The target is a NIPSNAP domain-containing protein from a Chloroflexota bacterium.

Target sequence: MYRYRAYQQVIYGRFNEFLKAWQELSAISRKKGWPEPSVWTPTVGTANEAVVEVEFQNLAAFQSYSDAFQSDAEAMKLFRGTAEIVVQGSAHDEIVEQVTKPLA

Starting nanobody, numbered sequentially along the chain: QVQLQESGGGLVQAGGSLRLSCTTSGFPSAVYHISWFRQAPGEEREFVGEIGRSPFYPRYADSVKGRFTISRDNAKNTFYLQMNSLKTEDTAVYYCARRRNSRGSPSDAEAYAPWGQGTQVTVSS

The two are predicted to dock like this:
């Protein structure tokens, strides 16, 4: 199990626009059969940071998702719109692998 | 066990074009965050540009913006540096390198491992 996480600082006052864009992106993901993103904001952590997380069974699935997303005009238009409302240079990402499962 | 190998360097006249390749192994190529650097004799390595996992990329150094384009072909496990409108000051050994994480400055060479062996680009006047 893998998770892709994209971190960015949303320009103050623009969080609702960021959330709306990712809600629309989630709807596109559901329609296209892509993994749906979740959006997180820290209760404790960096102010104005948002984390977009997507889960994958394997890295090949991440590549398929990445290729499909970047070839989709509607998804790319929404994603590019988010770039205008995040602090330039604040974006970074990671891919993590689950090495244990939580105990029941 | 990630490995990187540059190719496509050579001699080209000023104003000409050249395409460099960076072939990767280990992970699917969509996983990589790759940067291109260059180093002229007696100088420090200079950041040229980067391509990451998200559509926020690619990004370029000001000195090459509008002339150089970074792209990837995931089916071939290859990243490209297309260099157009080449100038004599573009003469250098060009390296591709994997960024270990995307925090901090993309120009910090210590944030990268592994590095390719490099390919020479020579631009004649």
């Amino acid at each position: 199990m893998y998770r892709y996480r994209a971190y960015q600082q949303v320009i103050y006052g623009r969080f609702n626009e960021f959330l709306k864009a990712w809600q629309e992106l989630s709807a596109i993901s559901r329609k296209k059969g892509w993994p749906e993103p979740s959006v997180w904001t820290p209760t404790v952590g960096t102010a104005n940071e948002a984390v977009v997380e997507v889960e994958f069974q394997n890295l090949a699935a991440f590549q398929s998702y990445s290729d499909a997303f970047q070839s989709d005009a509607e998804a790319m238009k929404l994603f590019r719109g988010t770039a205008e409302i995040v602090v330039q240079g604040s974006a970074h990402d990671e891919i993590v692998e689950q090495v244990t499962k939580p105990l029941a | 066990q990630v490995q990187l190998q540059e190719s496509g360097g050579g001699l080209v006249q000023a104003g000409g074009s050249l395409r460099l390749s960076c072939t990767t192994s280990g992970f699917p190529s969509a996983v990589y965050h790759i940067s291109w650097f260059r180093q002229a004799p007696g100088e420090e390595r200079e950041f040229v540009g980067e391509i990451g996992r998200s559509p926020f990329y690619p990004r370029y150094a000001d000195s090459v913006k509008g002339r150089f384009t970074i792209s990837r072909d995931n089916a071939k496990n290859t990243f490209y540096l297309q260099m157009n409108s080449l100038k004599t000051e573009d003469t250098a050994v060009y390296y591709c390198a994997r960024r270990r994480n995307s925090r901090g400055s993309p120009s910090d060479a210590e944030a990268y491992a592994p590095w390719g062996q490099g390919t020479q680009v020579t631009v004649s006047s």

All structures and binding outcomes here are computed predictions, and none has been tested by experiment.

## Step 1: Arg53

Q: What happens with lysine in place of Arg53, in the binder's CDR2?

A: Predicted affinity is far lower, and the starting design remains the baseline. Arg53 forms a salt bridge with the target's Asp93 and lies against Tyr4, Phe62 and Ile95. With lysine, no reliable complex emerges. Both residues are positive, so the site probably depends on arginine's reach and flat guanidinium group as well as its charge.

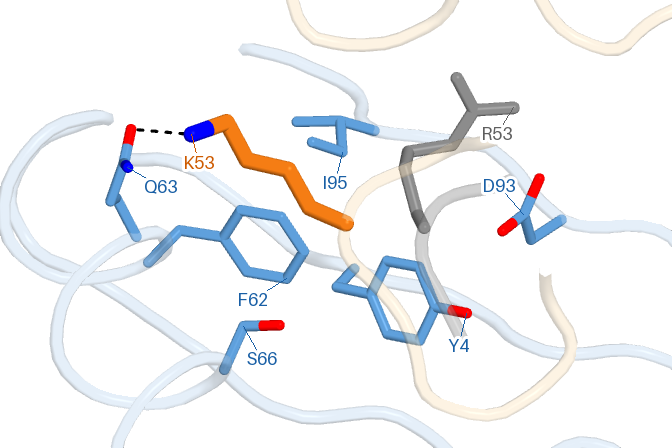
Lysine (orange) in place of the binder's Arg53 (gray), with target residues in blue, including Tyr4, Phe62, Asp93 and Ile95. Each close-up shows one of several predicted models, with close polar atoms joined by dashes; some don't hold up in repeat predictions, and the text doesn't count them.

## Step 2: Ala30

Q: How does serine in place of Ala30, in CDR1, fare?

A: It comes out far behind in the prediction. Ala30 rests on the target's helical Phe62 and Gln63, and its backbone hydrogen-bonds to Gln63. The serine variant cannot be placed with confidence, perhaps because this snug spot has no room or partner for a hydroxyl.

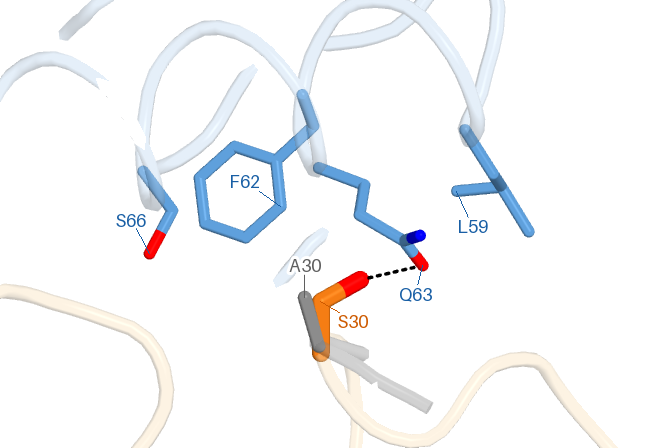
Serine in place of Ala30, with the target's Leu59, Phe62, Gln63 and Ser66.

## Step 3: Ala30

Q: What about valine in place of Ala30?

A: This is a much poorer predicted binder, so alanine stays. Alanine's fit against the target's Phe62 and Gln63 gives way to an uncertain binding mode. Since polar and nonpolar replacements both do badly, size is the likely limit.

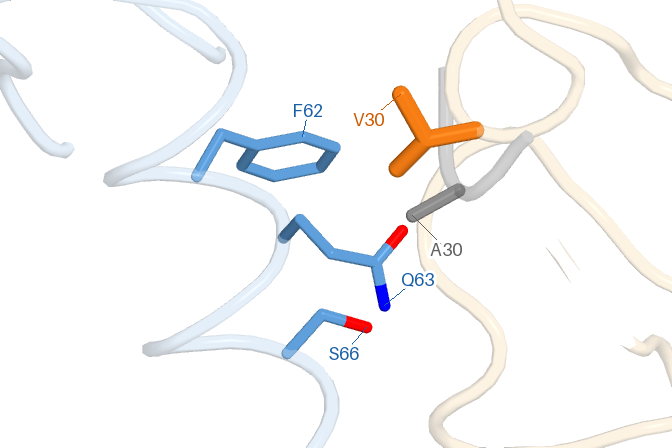
Valine in place of Ala30, with the target's Phe62, Gln63 and Ser66.

## Step 4: Pro28

Q: What is the effect of methionine in place of Pro28, in CDR1?

A: The variant is inferior by the score and is set aside. Pro28 touches the target's Leu59 and Gln63, while the methionine version has no dependable docked structure. Proline's ring restricts the backbone and may hold the loop in a shape that suits this helix.

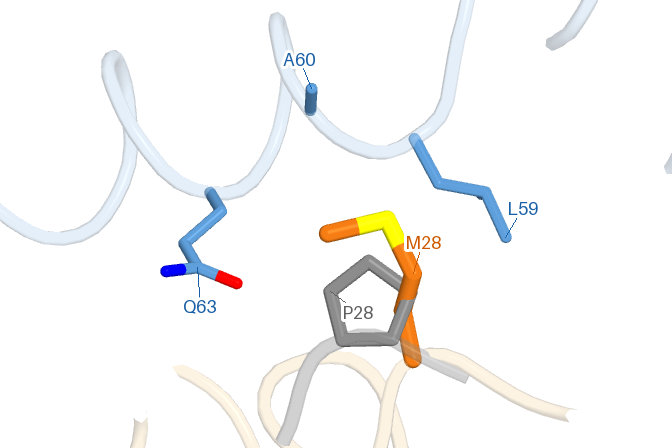
Methionine in place of Pro28, with the target's Leu59, Ala60 and Gln63.

## Step 5: Pro55

Q: How does phenylalanine in place of Pro55, in CDR2, compare with the baseline?

A: It comes out ahead in the prediction and becomes the baseline. Proline touches the target's Gln70, Met76 and Phe79. Phenylalanine instead sits between the target's strands and helices, among Tyr4, Ala6, Trp22, Val52, Val54, Tyr65, Phe69 and Phe79, and its backbone hydrogen-bonds to Tyr4. Burying a ring in this largely nonpolar pocket plausibly explains the gain.

Its neighbours adjust too. The binder's Ser54 gains a hydrogen bond to target Ser66, and binder Phe56 moves from target Phe79 to His92, while binder Tyr57 takes up the contact with Phe79. The binder's Arg53 stops packing against target Asp93 but keeps the salt bridge.

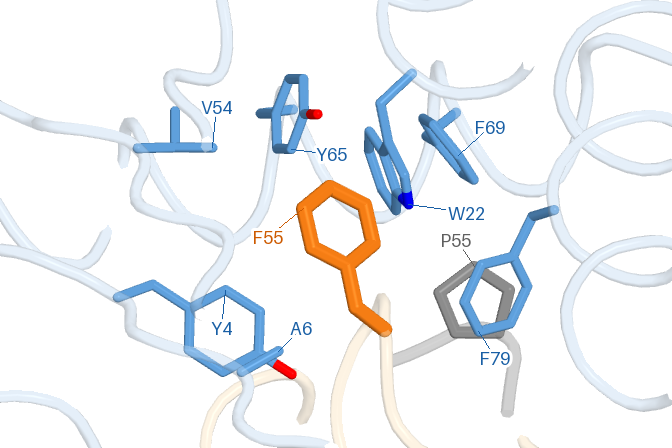
Phenylalanine in place of Pro55, with the old binder laid onto the new pose and target residues including Tyr4, Trp22, Tyr65, Phe69 and Phe79.

## Step 6: Ser102

Q: What does histidine in place of Ser102, in CDR3, do?

A: Predicted affinity is much lower, and serine stays. Ser102 lies against the target's His92 and hydrogen-bonds to both the backbone and side chain of Asp93. Histidine yields no trustworthy complex; its ring is probably too bulky to make those bonds so close to the strand.

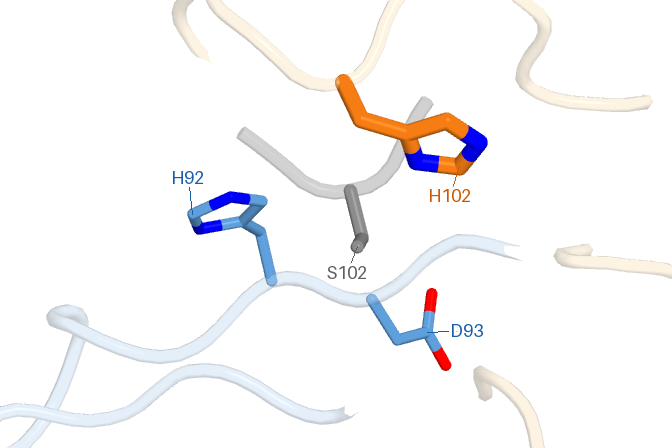
Histidine in place of Ser102, with the target's His92 and Asp93.

## Step 7: Val31

Q: How does the design respond to glutamate in place of Val31, in CDR1?

A: It is far inferior by the score, so the change is dropped. Val31 contacts the target's Leu59 and Ile95, and with glutamate the binder's placement becomes uncertain. A likely reason is the cost of pressing a charge against these nonpolar side chains.

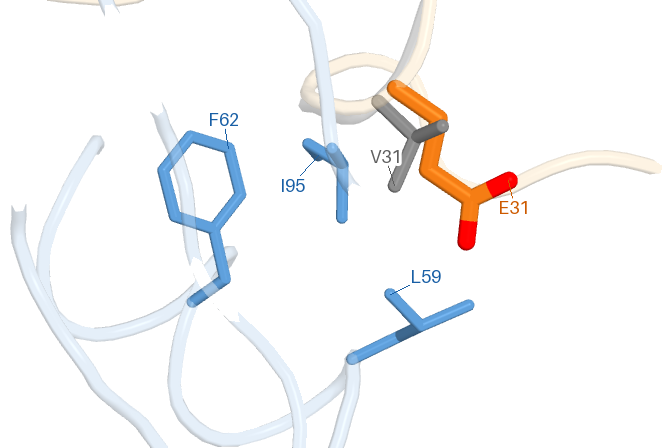
Glutamate in place of Val31, with the target's Leu59, Phe62 and Ile95.

## Step 8: Arg53

Q: What follows from alanine in place of the binder's Arg53?

A: The result is a much poorer predicted binder, and arginine stays. Alanine only grazes the target's Phe62 and Asp93, giving up the salt bridge and the packing against Tyr4 and Ile95. Elsewhere, binder Pro28 leaves target Leu59, binder Ala30 loses its hydrogen bond to target Gln63, and binder Phe55 leaves target Ala6. This suggests that arginine helps seat both CDR1 and CDR2.

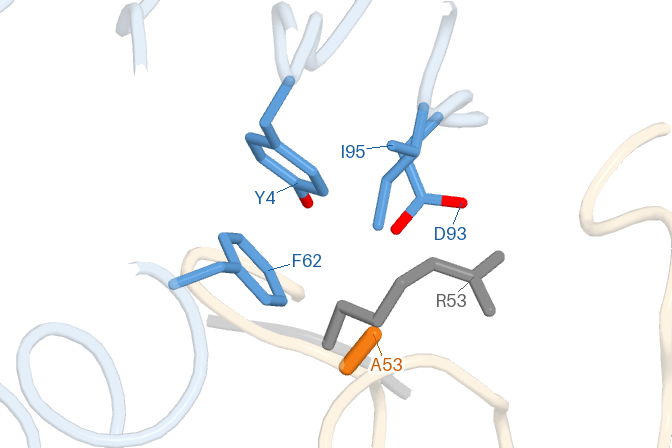
Alanine in place of Arg53, with the target's Tyr4, Phe62, Asp93 and Ile95.

## Step 9: Phe55

Q: How does valine in place of the binder's Phe55 fare?

A: It falls far behind in the prediction and is not kept. Valine touches the target's Phe69, Gln70, Met76 and Phe79, much as proline does, and seems too short to reach into the pocket. The binder's Arg53, Ser54 and Phe56 also lose contacts with the target's Tyr4, Ser66 and Ala91, respectively.

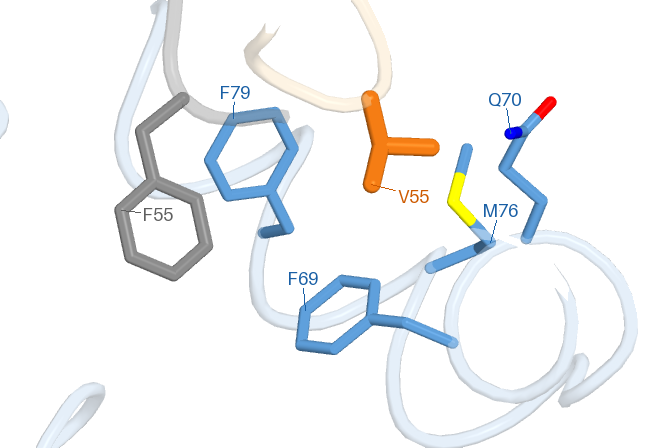
Valine in place of Phe55, with the old binder laid onto the new pose and the target's Phe69, Gln70, Met76 and Phe79.

## Step 10: Ser102

Q: What happens with valine in place of the binder's Ser102?

A: By the score it is far inferior, and the baseline holds. No convincing bound arrangement appears. Valine has no hydroxyl, so losing serine's hydrogen bonding to the target's Asp93 is a reasonable explanation.

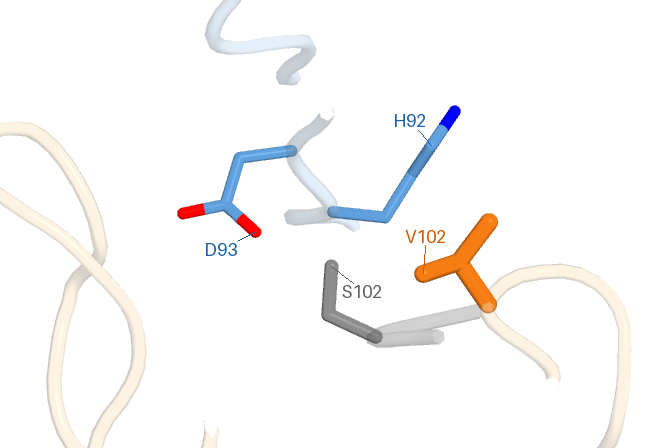
Valine in place of Ser102, with the target's His92 and Asp93.

## Step 11: Phe56

Q: What is the effect of leucine in place of Phe56, in CDR2?

A: Predicted affinity is lower, so phenylalanine stays. Both side chains lie against the target's Ala91 and His92, and leucine also reaches Asp93. A flat ring may suit His92 better, but the contacts alone do not explain the drop.

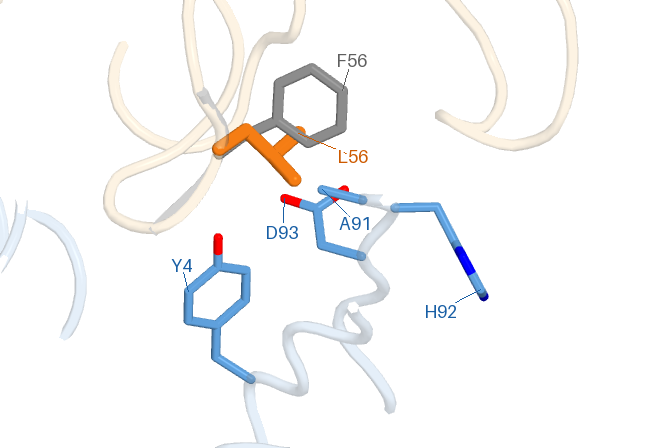
Leucine in place of Phe56, with the target's Tyr4, Ala91, His92 and Asp93.

## Step 12: Phe27

Q: What does glycine in place of Phe27, in CDR1, do?

A: It gives a better predicted binder, which becomes the baseline. Phe27 touches the target's Leu59, whereas glycine makes no lasting contact, and binder Pro28 also loses its packing against target Gln63. These losses do not account for the gain. Removing the ring or freeing the backbone may let the loop settle more comfortably.

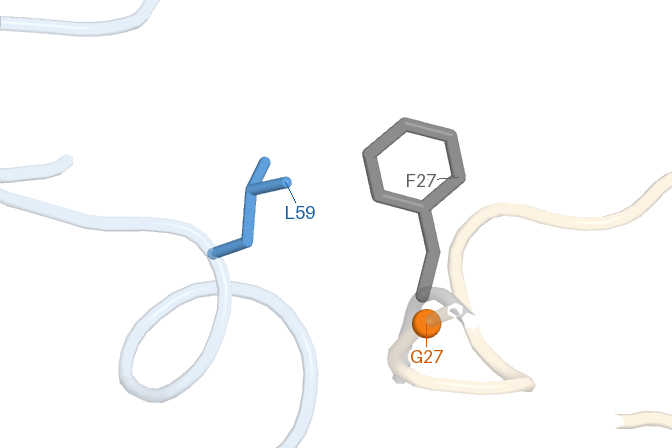
Glycine in place of Phe27, with the target's Leu59.

## Step 13: Phe56

Q: With Gly27 in the binder, how does leucine in place of Phe56 compare?

A: It comes out behind in the prediction again and is dropped. Leucine keeps the target's Ala91 and His92 and adds Asp93, while the binder's Pro28 and Arg53 regain packing against target Gln63 and Asp93, respectively. Added contacts need not raise predicted affinity.

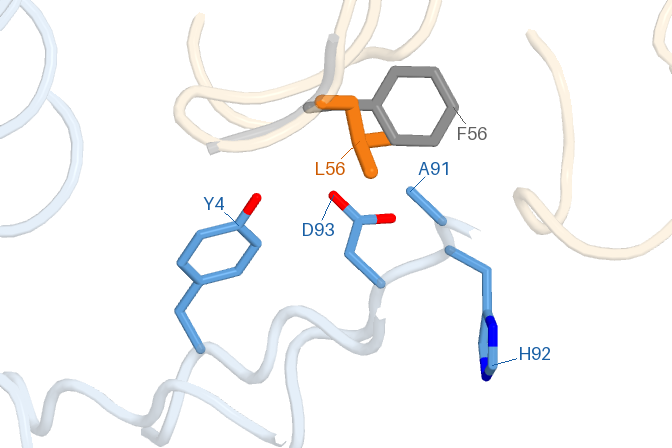
Leucine in place of Phe56, with the target's Tyr4, Ala91, His92 and Asp93.

## Step 14: Phe55

Q: What about isoleucine in place of the binder's Phe55?

A: Predicted affinity is far lower, and Phe55 is retained. Isoleucine still reaches the target's Tyr4, Ala6, Val52 and Phe79, but loses Trp22, Val54, Tyr65, Phe69 and the backbone hydrogen bond to Tyr4. The binder's Ser54 and Tyr57 also lose their hydrogen bonds to target Ser66 and Thr82, respectively. Being nonpolar is apparently not enough without the ring's size and shape.

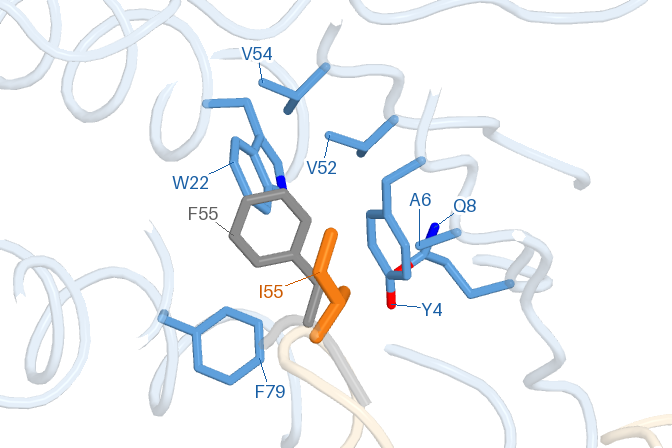
Isoleucine in place of Phe55, with target residues including Tyr4, Ala6, Trp22, Val52 and Phe79.

## Step 15: Ser102

Q: How does the design respond to threonine in place of the binder's Ser102?

A: It is about level by the score, so the baseline keeps serine. Threonine preserves the contact with the target's His92 and the hydrogen bonds to Asp93. It is close in shape to valine, which does far worse, pointing to the hydroxyl as the feature that matters.

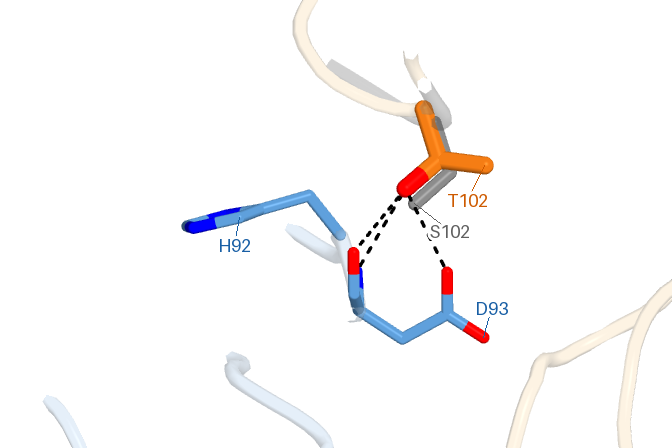
Threonine in place of Ser102, with the target's His92 and Asp93.

## Step 16: Ser54

Q: What happens with methionine in place of Ser54, in CDR2?

A: The variant is far superior by the score and becomes the baseline. Serine offers a hydrogen bond to the target's Ser66. Methionine trades it for packing against the target's Tyr4, Phe62, Tyr65, Ser66 and Phe69, and binder Pro28 regains contact with target Gln63. A flexible, sulfur-containing chain fits well among aromatic rings, and covering them probably outweighs the lost bond.

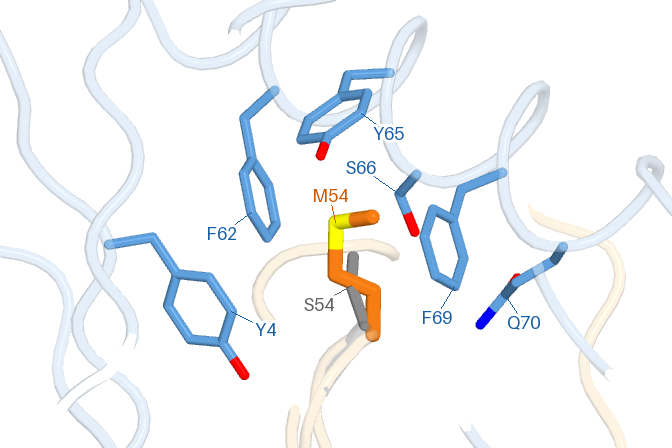
Methionine in place of Ser54, with target residues including Tyr4, Phe62, Tyr65, Ser66 and Phe69.

## Step 17: Val31

Q: What follows from serine in place of the binder's Val31?

A: Predicted affinity is essentially unchanged, and valine stays. In this baseline Val31 rests against the target's Leu59, Phe62 and Ile95, while serine only brushes the last two. Valine's packing therefore seems to contribute little here.

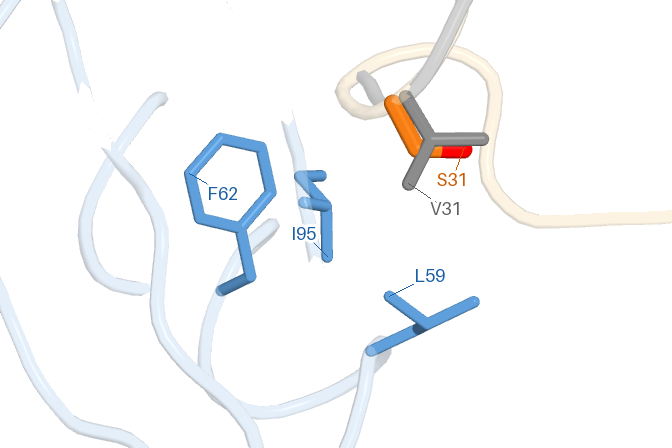
Serine in place of Val31, with the target's Leu59, Phe62 and Ile95.

## Step 18: Val31

Q: How does phenylalanine in place of the binder's Val31 fare?

A: It makes a poorer predicted binder and is not kept. The ring meets the same target residues as valine, but the binder's Pro28 and Ala30 lose their packing against target Leu59 and Phe62, respectively. Binder Ser29 also loses its backbone hydrogen bond to target Gln63. The extra bulk appears to push CDR1 away from the helix.

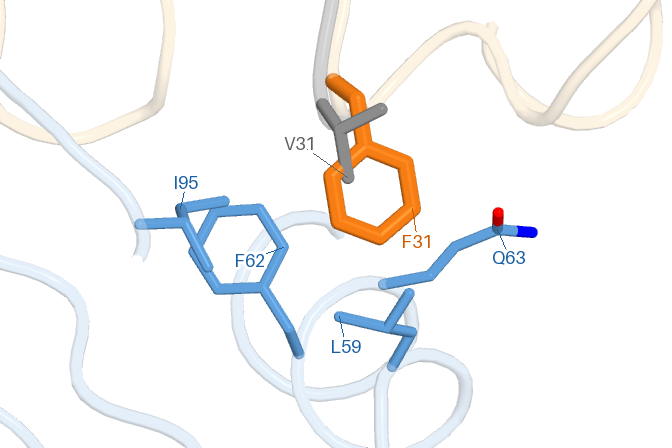
Phenylalanine in place of Val31, with the target's Leu59, Phe62, Gln63 and Ile95.

## The resulting design

The best design overall comes from step 16, with glycine in place of Phe27, methionine in place of Ser54 and phenylalanine in place of Pro55. It comes out far ahead of the start in the prediction, and its interface is modelled with confidence.

Final sequence: QVQLQESGGGLVQAGGSLRLSCTTSGGPSAVYHISWFRQAPGEEREFVGEIGRMFFYPRYADSVKGRFTISRDNAKNTFYLQMNSLKTEDTAVYYCARRRNSRGSPSDAEAYAPWGQGTQVTVSS

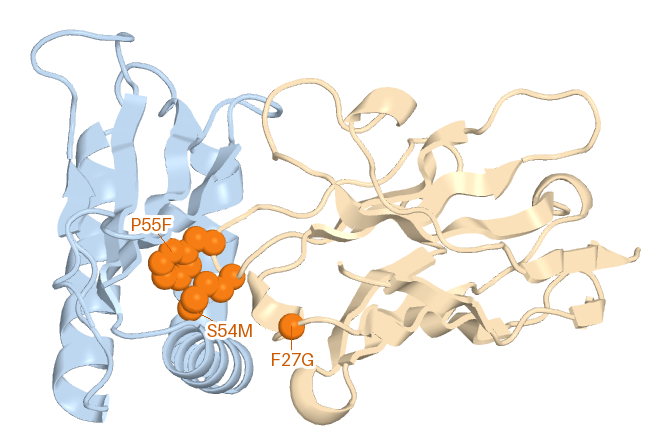
The whole final complex, with the target pale blue, the binder pale orange and the side chains that differ from the start as orange spheres.

## What this target wants

The predictions favor a CDR2 that fills the nonpolar pocket between the target's strands and helices. That means phenylalanine at binder position 55, where proline, valine and isoleucine fall short, and methionine at 54 against the neighbouring aromatic rings. Position 53 does best with arginine paired to target Asp93, and lysine is no substitute. At 56, phenylalanine is preferred to leucine.

In CDR3, the predictions favor a small hydroxyl-bearing residue at 102, serine or threonine, to hydrogen-bond with target Asp93. Valine and histidine are best avoided there.

In CDR1, they favor compact residues along the target helix bearing Leu59, Phe62 and Gln63: proline at 28, alanine at 30, and valine or serine at 31. Glycine does better than phenylalanine at 27 despite making no steady contact. For high predicted affinity, avoid added bulk in this loop, especially at 30, and a negative charge at 31.